Side-chain choices in a minibinder for UDP-glucose 4-epimerase

The target is a UDP-glucose 4-epimerase from the Terrabacteria group, an enzyme that interconverts UDP-glucose and UDP-galactose. The site spans a glycine-rich loop, the helix that follows it, and neighbouring loops, helices and strands.

Target sequence: MAQDVSSARAVLLTGAAGRIGGNFFEHAKERYRFRLAHRDAAKLAAAAGEEHEAISLDVADPDACRAACDGIDTVVHLAADPSPEADFYGSLLDNNIKGTYNVFRAAADAGCRRIVYASSVHAVFAYPLDVQAKTDSPVRPANMYGVSKCFGEALAACFANDGLSSIAVRIGAYEAPWVHENPTAEAMAMYVSHRDLNQLLTRCVDADDVPFAIVHGVSDNRFKRLDLTSTRELLGYAPEDDGFALFGAGLRD

Starting binder, a helical protein of 86 residues: SKIIEKFKKNLKELKKKQDKTMDYEALDEEVFEIVKQFVKDVKESGDPNVKELVKEAVKLMQEYAYEYYDDGQDLYYAVQYVRRNL

Predicted complex (target, then binder):
Amino acid sequence: MAQDVSSARAVLLTGAAGRIGGNFFEHAKERYRFRLAHRDAAKLAAAAGEEHEAISLDVADPDACRAACDGIDTVVHLAADPSPEADFYGSLLDNNIKGTYNVFRAAADAGCRRIVYASSVHAVFAYPLDVQAKTDSPVRPANMYGVSKCFGEALAACFANDGLSSIAVRIGAYEAPWVHENPTAEAMAMYVSHRDLNQLLTRCVDADDVPFAIVHGVSDNRFKRLDLTSTRELLGYAPEDDGFALFGAGLRD
Amino acid sequence: SKIIEKFKKNLKELKKKQDKTMDYEALDEEVFEIVKQFVKDVKESGDPNVKELVKEAVKLMQEYAYEYYDDGQDLYYAVQYVRRNL
């Protein structure tokens, strides 16, 4: 088993200090050579160790994004203001709009093979709860955070025309601890576990011959807010968890 | 209130740990315990101003999420958990 990461695919991970980014790094750190990015590299230094690197990166700075992508095969772009209630002028504009454009632009200019972009179920959140969104359904955000994710999906489609393989992942309800305490059908239908999202992200990084795709990041919930048909077909995604099995014991009378 | 100040303190301490570690499973467990403890404290207090306490806690979670969560999904479900249990 080859555990030497020096010859492995070079991955820039933005949002590396976040829950998704940190979990993905811990899952994949023996598979890829990471450049871990956060506003303050010191927070990542212990995690990076000697086999990976940590950099300071403000995604709102286009020159910093350009430098961050140098020598990178794949960008996994998770950095964003994560709040659905975020103020547009306060943080969404700089982080989710300008920052997302800067990262896509930098990845393309650096000749990166691929960008894997963290979209969200919020890109389609305004559909009624009894409608399962497909990857080719028109976007229907319910808030400006969701709009910012739709912008990122449009960037993926746009930059794919210029030879940057672009995969946008609509991430569901990632391992929310509150589902454990008061699960709802809504939350369980959108649930995605640590291991299932880590599998999906790994498959997105490693996939062959994907110029552009939107994929859905939910577990194998018996009722799914987001359809997995095309995602399974495209990537071989094989989620193992079911939010209803994990959390649904009290849903019968 | 003392419940809100405790919740705020716990989130600040978690932020310090988040700044120093990538142990995502331990951090996930601590987030869960902080939110669960807040709900427990409010229920046990008998405070008639539950709606105001929830509003303040949501604001603090939003401030924390800007520094910690990488996608807004976790904040959305934290808010729903608090609202549905209180």

All structures and binding outcomes here are computed, not measured. Each mutant is made from, and compared with, the best design so far, called the incumbent. The first incumbent is the starting binder, which cannot be placed on the target with confidence.

Problem. True or false: compared with the incumbent, D74S alters predicted binding very little.

Solution. False; predicted binding improves, and this mutant becomes the incumbent. The binder now has a credible placement, with Ser74 in its fourth helix hydrogen bonding to target Arg19 and the backbone of target Tyr174. A small, neutral hydroxyl probably suits this spot better than a carboxylate.

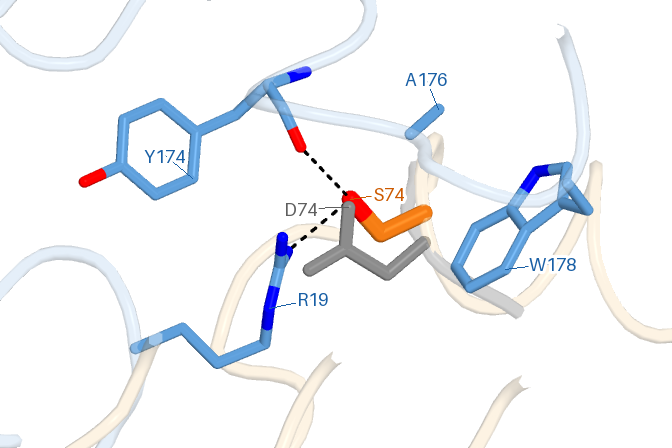
D74S, with the old side chain gray, the new one orange, and target Arg19, Tyr174, Ala176 and Trp178 blue. Throughout, dashed lines are the polar contacts of just the one model drawn; only those that persist from model to model count as bonds in the text.

Problem. Say plainly whether F32Y, E67D and G72L together help or harm predicted binding.

Solution. They harm it, and the placement becomes uncertain. In the incumbent, binder Phe32 rests against target Pro177, Trp178 and Glu181, binder Glu67 grazes target His38, Arg39 and Lys43, and the backbone of binder Gly72 hydrogen bonds to target Tyr145. Leucine may crowd that close approach, but no single change can be blamed.

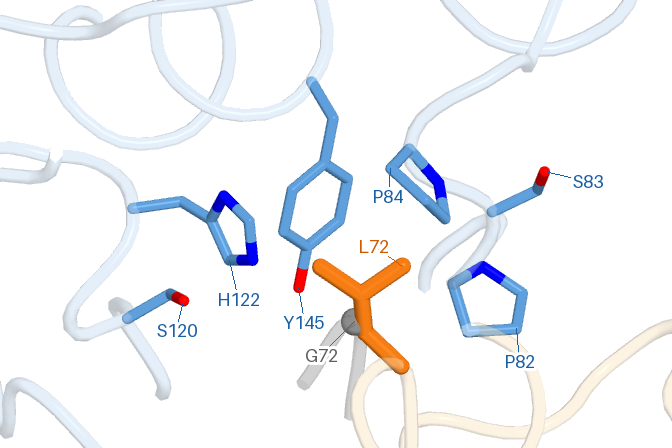
G72L, with target Pro82, Ser83, Pro84, His122 and Tyr145.

Problem. What does L75R do to predicted affinity for the target?

Solution. It reduces it sharply. Leu75, in the binder's fourth helix, lies against target Ser83 and Pro84, whereas the mutant has no reliable placement. A long, charged side chain is probably a poor partner for this proline-containing loop.

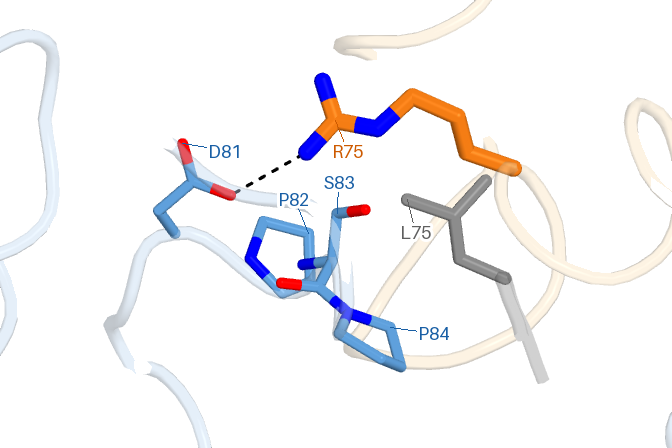
L75R, with target Asp81, Pro82, Ser83 and Pro84.

Problem. True or false: S74G makes very little difference to modelled binding.

Solution. False; modelled binding deteriorates. Binder Ser74 hydrogen bonds to target Arg19 and Tyr174, while glycine only brushes target Trp178, and binder Gln73 loses contact with target Met190. The missing hydroxyl is a likely cause, and glycine may also loosen the helix.

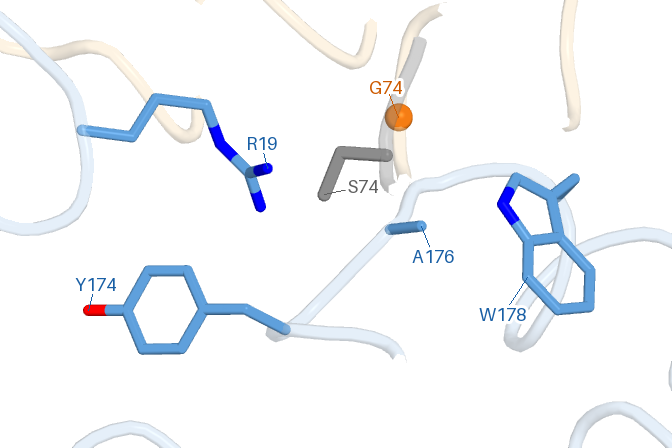
S74G, with target Arg19, Tyr174, Ala176 and Trp178.

Problem. Do Y24F, D70N and V79I together help or harm predicted binding?

Solution. They help greatly, and all three pass into the new incumbent. In the binder's loop, Asn70 keeps the aspartate's hydrogen bonds to the backbone of target Arg19, Ile20 and Gly21, adds one to the backbone of Gly15, and reaches Leu78. An amide can donate as well as accept hydrogen bonds, which may suit this stretch of backbone.

Binder Phe24 keeps the tyrosine's packing but gives up a hydrogen bond to target Ala17. Binder Ile79 meets target Pro84, where valine only skims Glu85. Elsewhere, binder Asp28 and Ser74 gain contacts with target Trp178. The credit belongs to the set, since the changes arrive together.

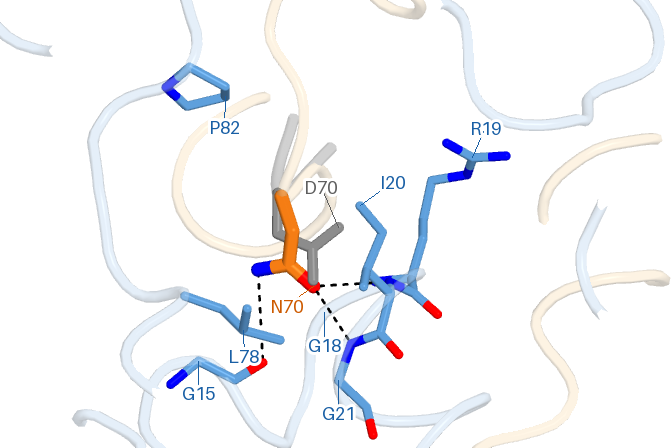
D70N, with target Gly15, Gly18, Arg19, Ile20, Gly21 and Leu78.

Problem. What does N70Y do to computed affinity?

Solution. It reduces it. The binder's new tyrosine leans on target Arg19 and Trp178 but makes none of the asparagine's hydrogen bonds to the target backbone. Binder Glu67 and Tyr68 also lose hydrogen bonds, to target His38 and Arg19 respectively. The ring probably cannot fit where the amide sits.

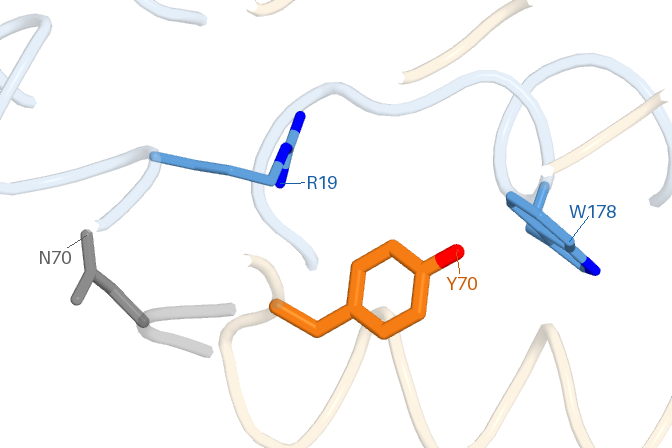
N70Y, with the old binder laid onto the new pose, beside target Arg19 and Trp178.

Problem. True or false: N70V leaves predicted binding close to the incumbent's.

Solution. False; predicted binding deteriorates badly. Valine makes only a glancing contact with target Pro82, and the hydrogen bonds from binder Asn70 to the glycine-rich region disappear. Since small and large replacements both lose them, the position appears to need a compact polar group.

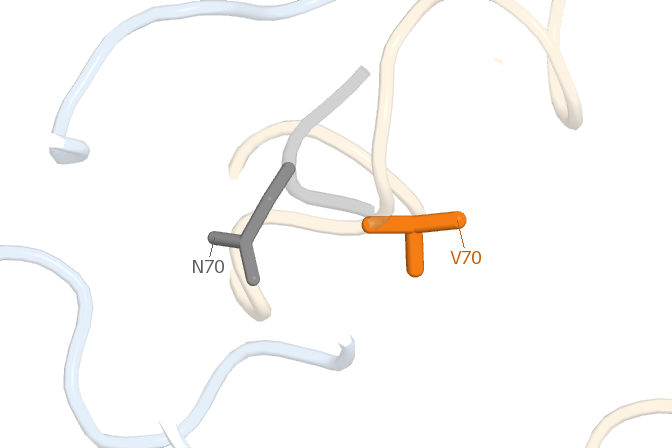
N70V, with the old binder laid onto the new pose and no target residue drawn.

Problem. Say plainly whether D28E helps or harms modelled binding.

Solution. It harms it. In the binder's second helix, glutamate keeps the aspartate's salt bridge to target Arg19 and its contact with Pro177, but no longer touches Trp178. Binder Tyr69 and Ser74 lose their contacts with that tryptophan too. The charge is the same, so the extra length probably disturbs the local fit.

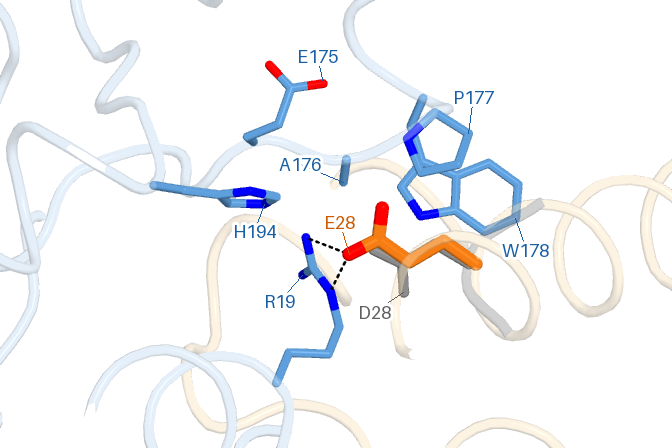
D28E, with target Arg19, Pro177, Trp178 and His194.

Problem. What does F24N do to predicted affinity?

Solution. It reduces it severely. Phe24, in the binder's second helix, covers target Ala17, Gly18, Arg19 and Gly22, and with asparagine the binder cannot be placed reliably. Glycines leave a flat surface, which a broad nonpolar ring probably covers better than a small amide.

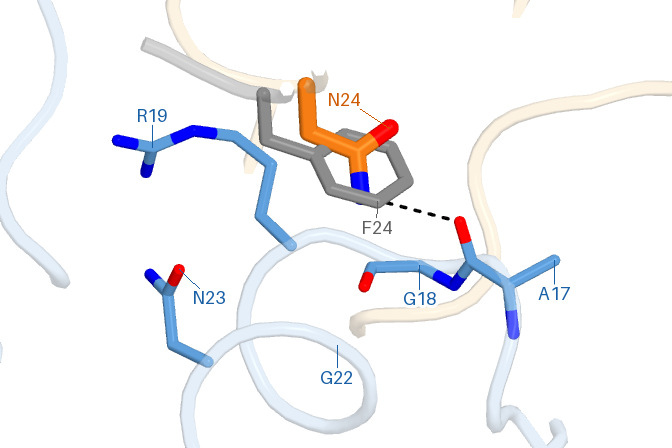
F24N, with target Ala17, Gly18, Arg19, Gly22 and Asn23.

Problem. True or false: A78F has very little effect on computed binding.

Solution. False; computed binding deteriorates greatly. Like the alanine it replaces in the binder's fourth helix, phenylalanine touches target Trp178. However, binder Val31 loses that tryptophan and binder Phe32 loses target Pro177. The rigid ring may push the second helix off this patch, a cost that new contacts elsewhere seem unable to repay.

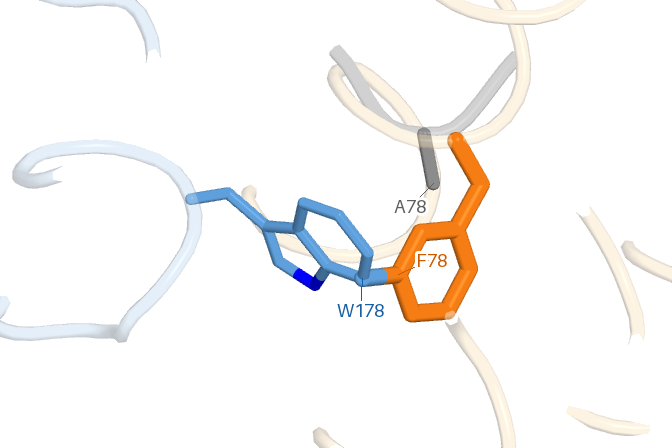
A78F, with the old binder laid onto the new pose, beside target Trp178.

Problem. Does A78G help or harm predicted binding?

Solution. It harms it greatly. Binder Ala78 sits against target Trp178, whereas glycine holds no lasting contact. The binder shifts, and its Asp28 and Val31 also part from the tryptophan. Removing the methyl group probably costs both a nonpolar contact and some helix stability.

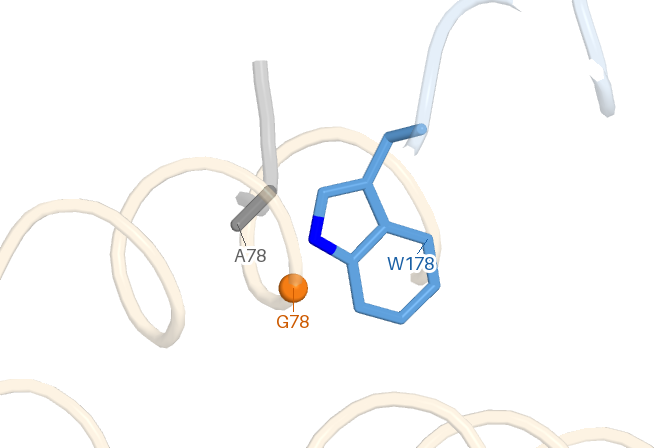
A78G, with target Trp178.

Problem. What does Q18T do to modelled affinity?

Solution. It reduces it sharply. Gln18, in the binder's first helix, only grazes target Ala17 and Lys43. Thr18 gains a backbone hydrogen bond to that lysine, while binder Asn70 and Tyr77 lose contact with target Leu78 and Asn182 respectively. The contacts do not readily explain so large a drop, though threonine's branched side chain may strain the helix.

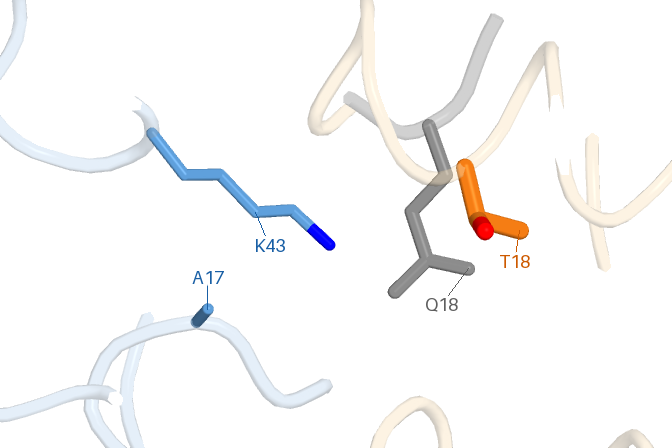
Q18T, with target Ala17 and Lys43.

Problem. True or false: compared with the incumbent, L75Y alters predicted binding very little.

Solution. False; predicted binding deteriorates severely. Binder Leu75 nestles against target Pro82, Ser83 and Pro84, but tyrosine finds no stable partner and the binder moves. Salt bridges appear elsewhere without rescuing it. Taken with the arginine result, this suggests that the target loop prefers a nonpolar side chain of moderate size.

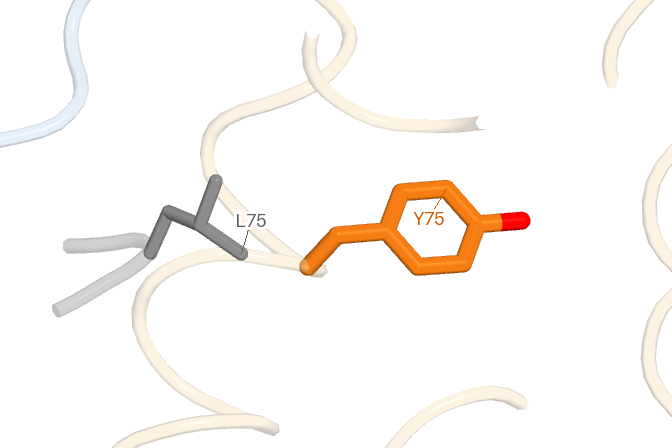
L75Y, with the old binder laid onto the new pose and no target residue drawn.

Problem. Say plainly whether Q18A helps or harms computed binding.

Solution. It helps, and this mutant becomes the incumbent. Alanine gives up the glutamine's faint contacts with target Ala17 and Lys43, while binder Glu67 gains a salt bridge to that lysine. The benefit is probably indirect: alanine favors a helix more than glutamine and much more than threonine, and it may leave the lysine room to pair.

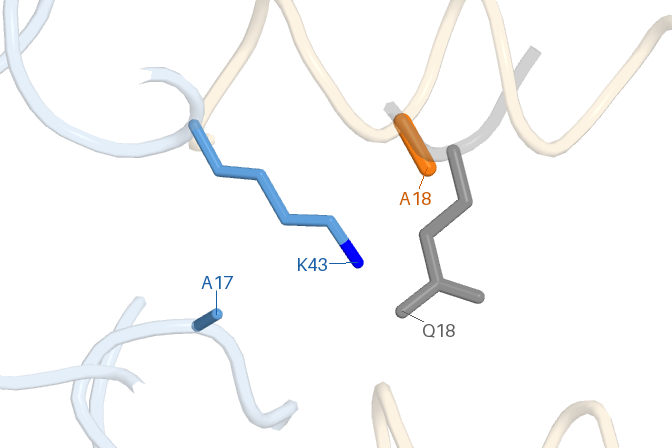
Q18A, with target Ala17 and Lys43.

Problem. What does D28N do to predicted affinity?

Solution. It reduces it greatly. Binder Asn28 still touches target Arg19 and Pro177, but lacks the aspartate's salt bridge to Arg19 and its contact with Trp178. The two side chains are similar in size, so charge probably matters here, and the milder loss with glutamate suggests that length matters too.

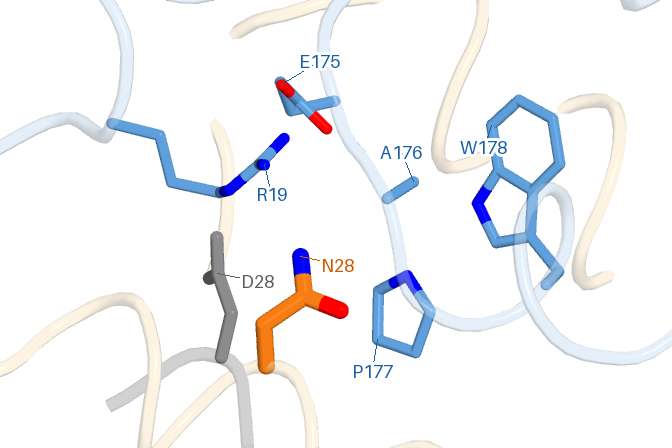
D28N, with target Arg19, Glu175, Ala176, Pro177 and Trp178.

Problem. True or false: S74Y makes very little difference to modelled binding.

Solution. False; modelled binding deteriorates badly. Tyrosine spreads over target Arg19, Pro177 and Trp178, but the hydrogen bonds that binder Ser74 makes to the arginine and tryptophan are gone. With aspartate and glycine also ranking below serine, the position seems to call for a hydroxyl close to the backbone.

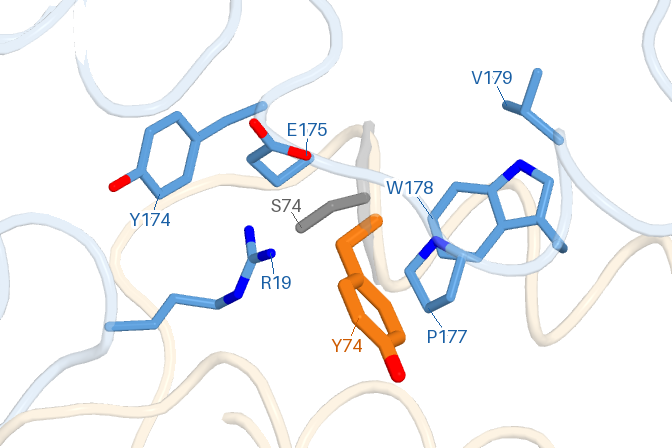
S74Y, with target Arg19, Tyr174, Pro177 and Trp178.

Problem. Does A78L help or harm predicted binding?

Solution. Neither, really, so the incumbent keeps Ala78. Leucine touches target Trp178 as alanine does, and contacts lost at binder Asp19 and Met22 carry no evident cost. Size alone therefore does not seem to explain the phenylalanine result; a flexible aliphatic side chain may adjust where a ring cannot.

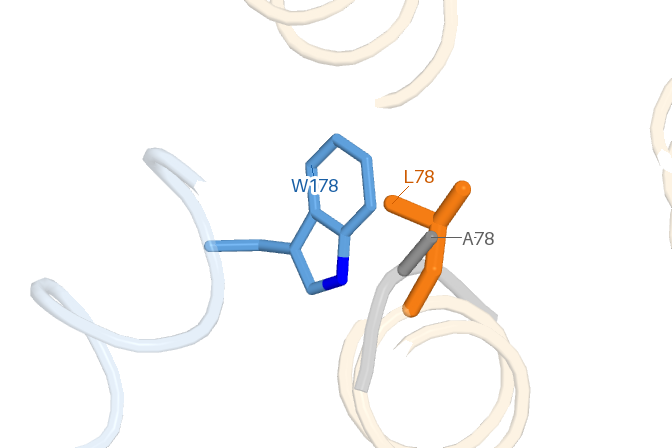
A78L, with target Trp178.

Problem. What do E25N, A65Y and Y66N together do to computed affinity?

Solution. They reduce it sharply. Binder Glu25 hydrogen bonds to target His194, which Asn25 merely brushes. In the binder's third helix, Tyr66 lies against target Asp81 and hydrogen bonds to Asn95, whereas its replacement makes only faint contacts. Binder position 65 grazes target Pro82 either way. Shortening two engaged side chains is a plausible cause, but the changes cannot be judged separately.

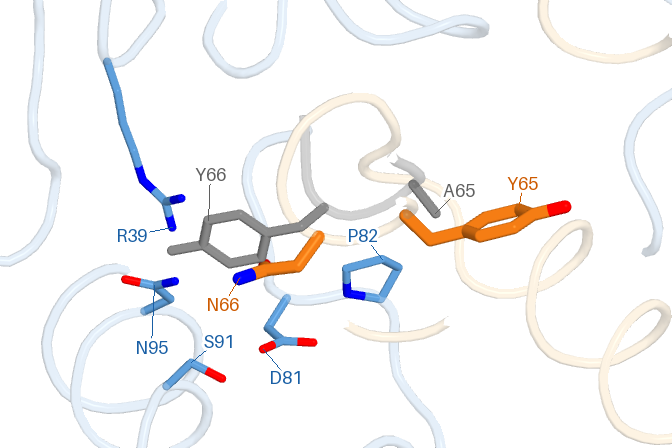
Y66N and A65Y, with target Arg39, Asp81, Pro82, Ser91 and Asn95.

The best design overall carries Q18A, Y24F, D70N, D74S and V79I. It is predicted to bind far better than the start, and its interface is modelled with confidence.

Final sequence: SKIIEKFKKNLKELKKKADKTMDFEALDEEVFEIVKQFVKDVKESGDPNVKELVKEAVKLMQEYAYEYYNDGQSLYYAIQYVRRNL

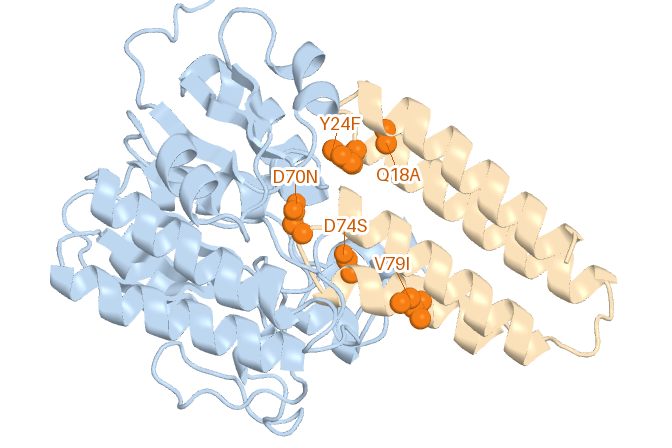
The whole final complex, with the target pale blue, the binder pale orange, and side chains that differ from the start as orange spheres.

The predictions favor a binder that surrounds target Arg19 and Trp178 and engages the glycine-rich loop. Short polar side chains on the binder do much of this: Asp28 forms a salt bridge with the arginine, Ser74 hydrogen bonds to it, and Asn70 bonds to the target backbone around it.

They also favor nonpolar side chains matched to each surface: a ring at binder position 24 over the target's glycines, leucine at 75 against target Pro82 and Ser83, and alanine or leucine at 78 against target Trp178. At binder position 18, alanine does best despite making no lasting contact. Binder Glu25, Phe32, Tyr66 and Gly72 also sit in the modelled interface, though their individual contributions are not isolated.

The predictions argue against aromatic rings at binder positions 70, 74, 75 and 78, glycine at 74 or 78, valine at 70, arginine at 75, asparagine at 24 and threonine at 18. Even conservative changes can lower predicted affinity, as lengthening or neutralizing binder Asp28 shows.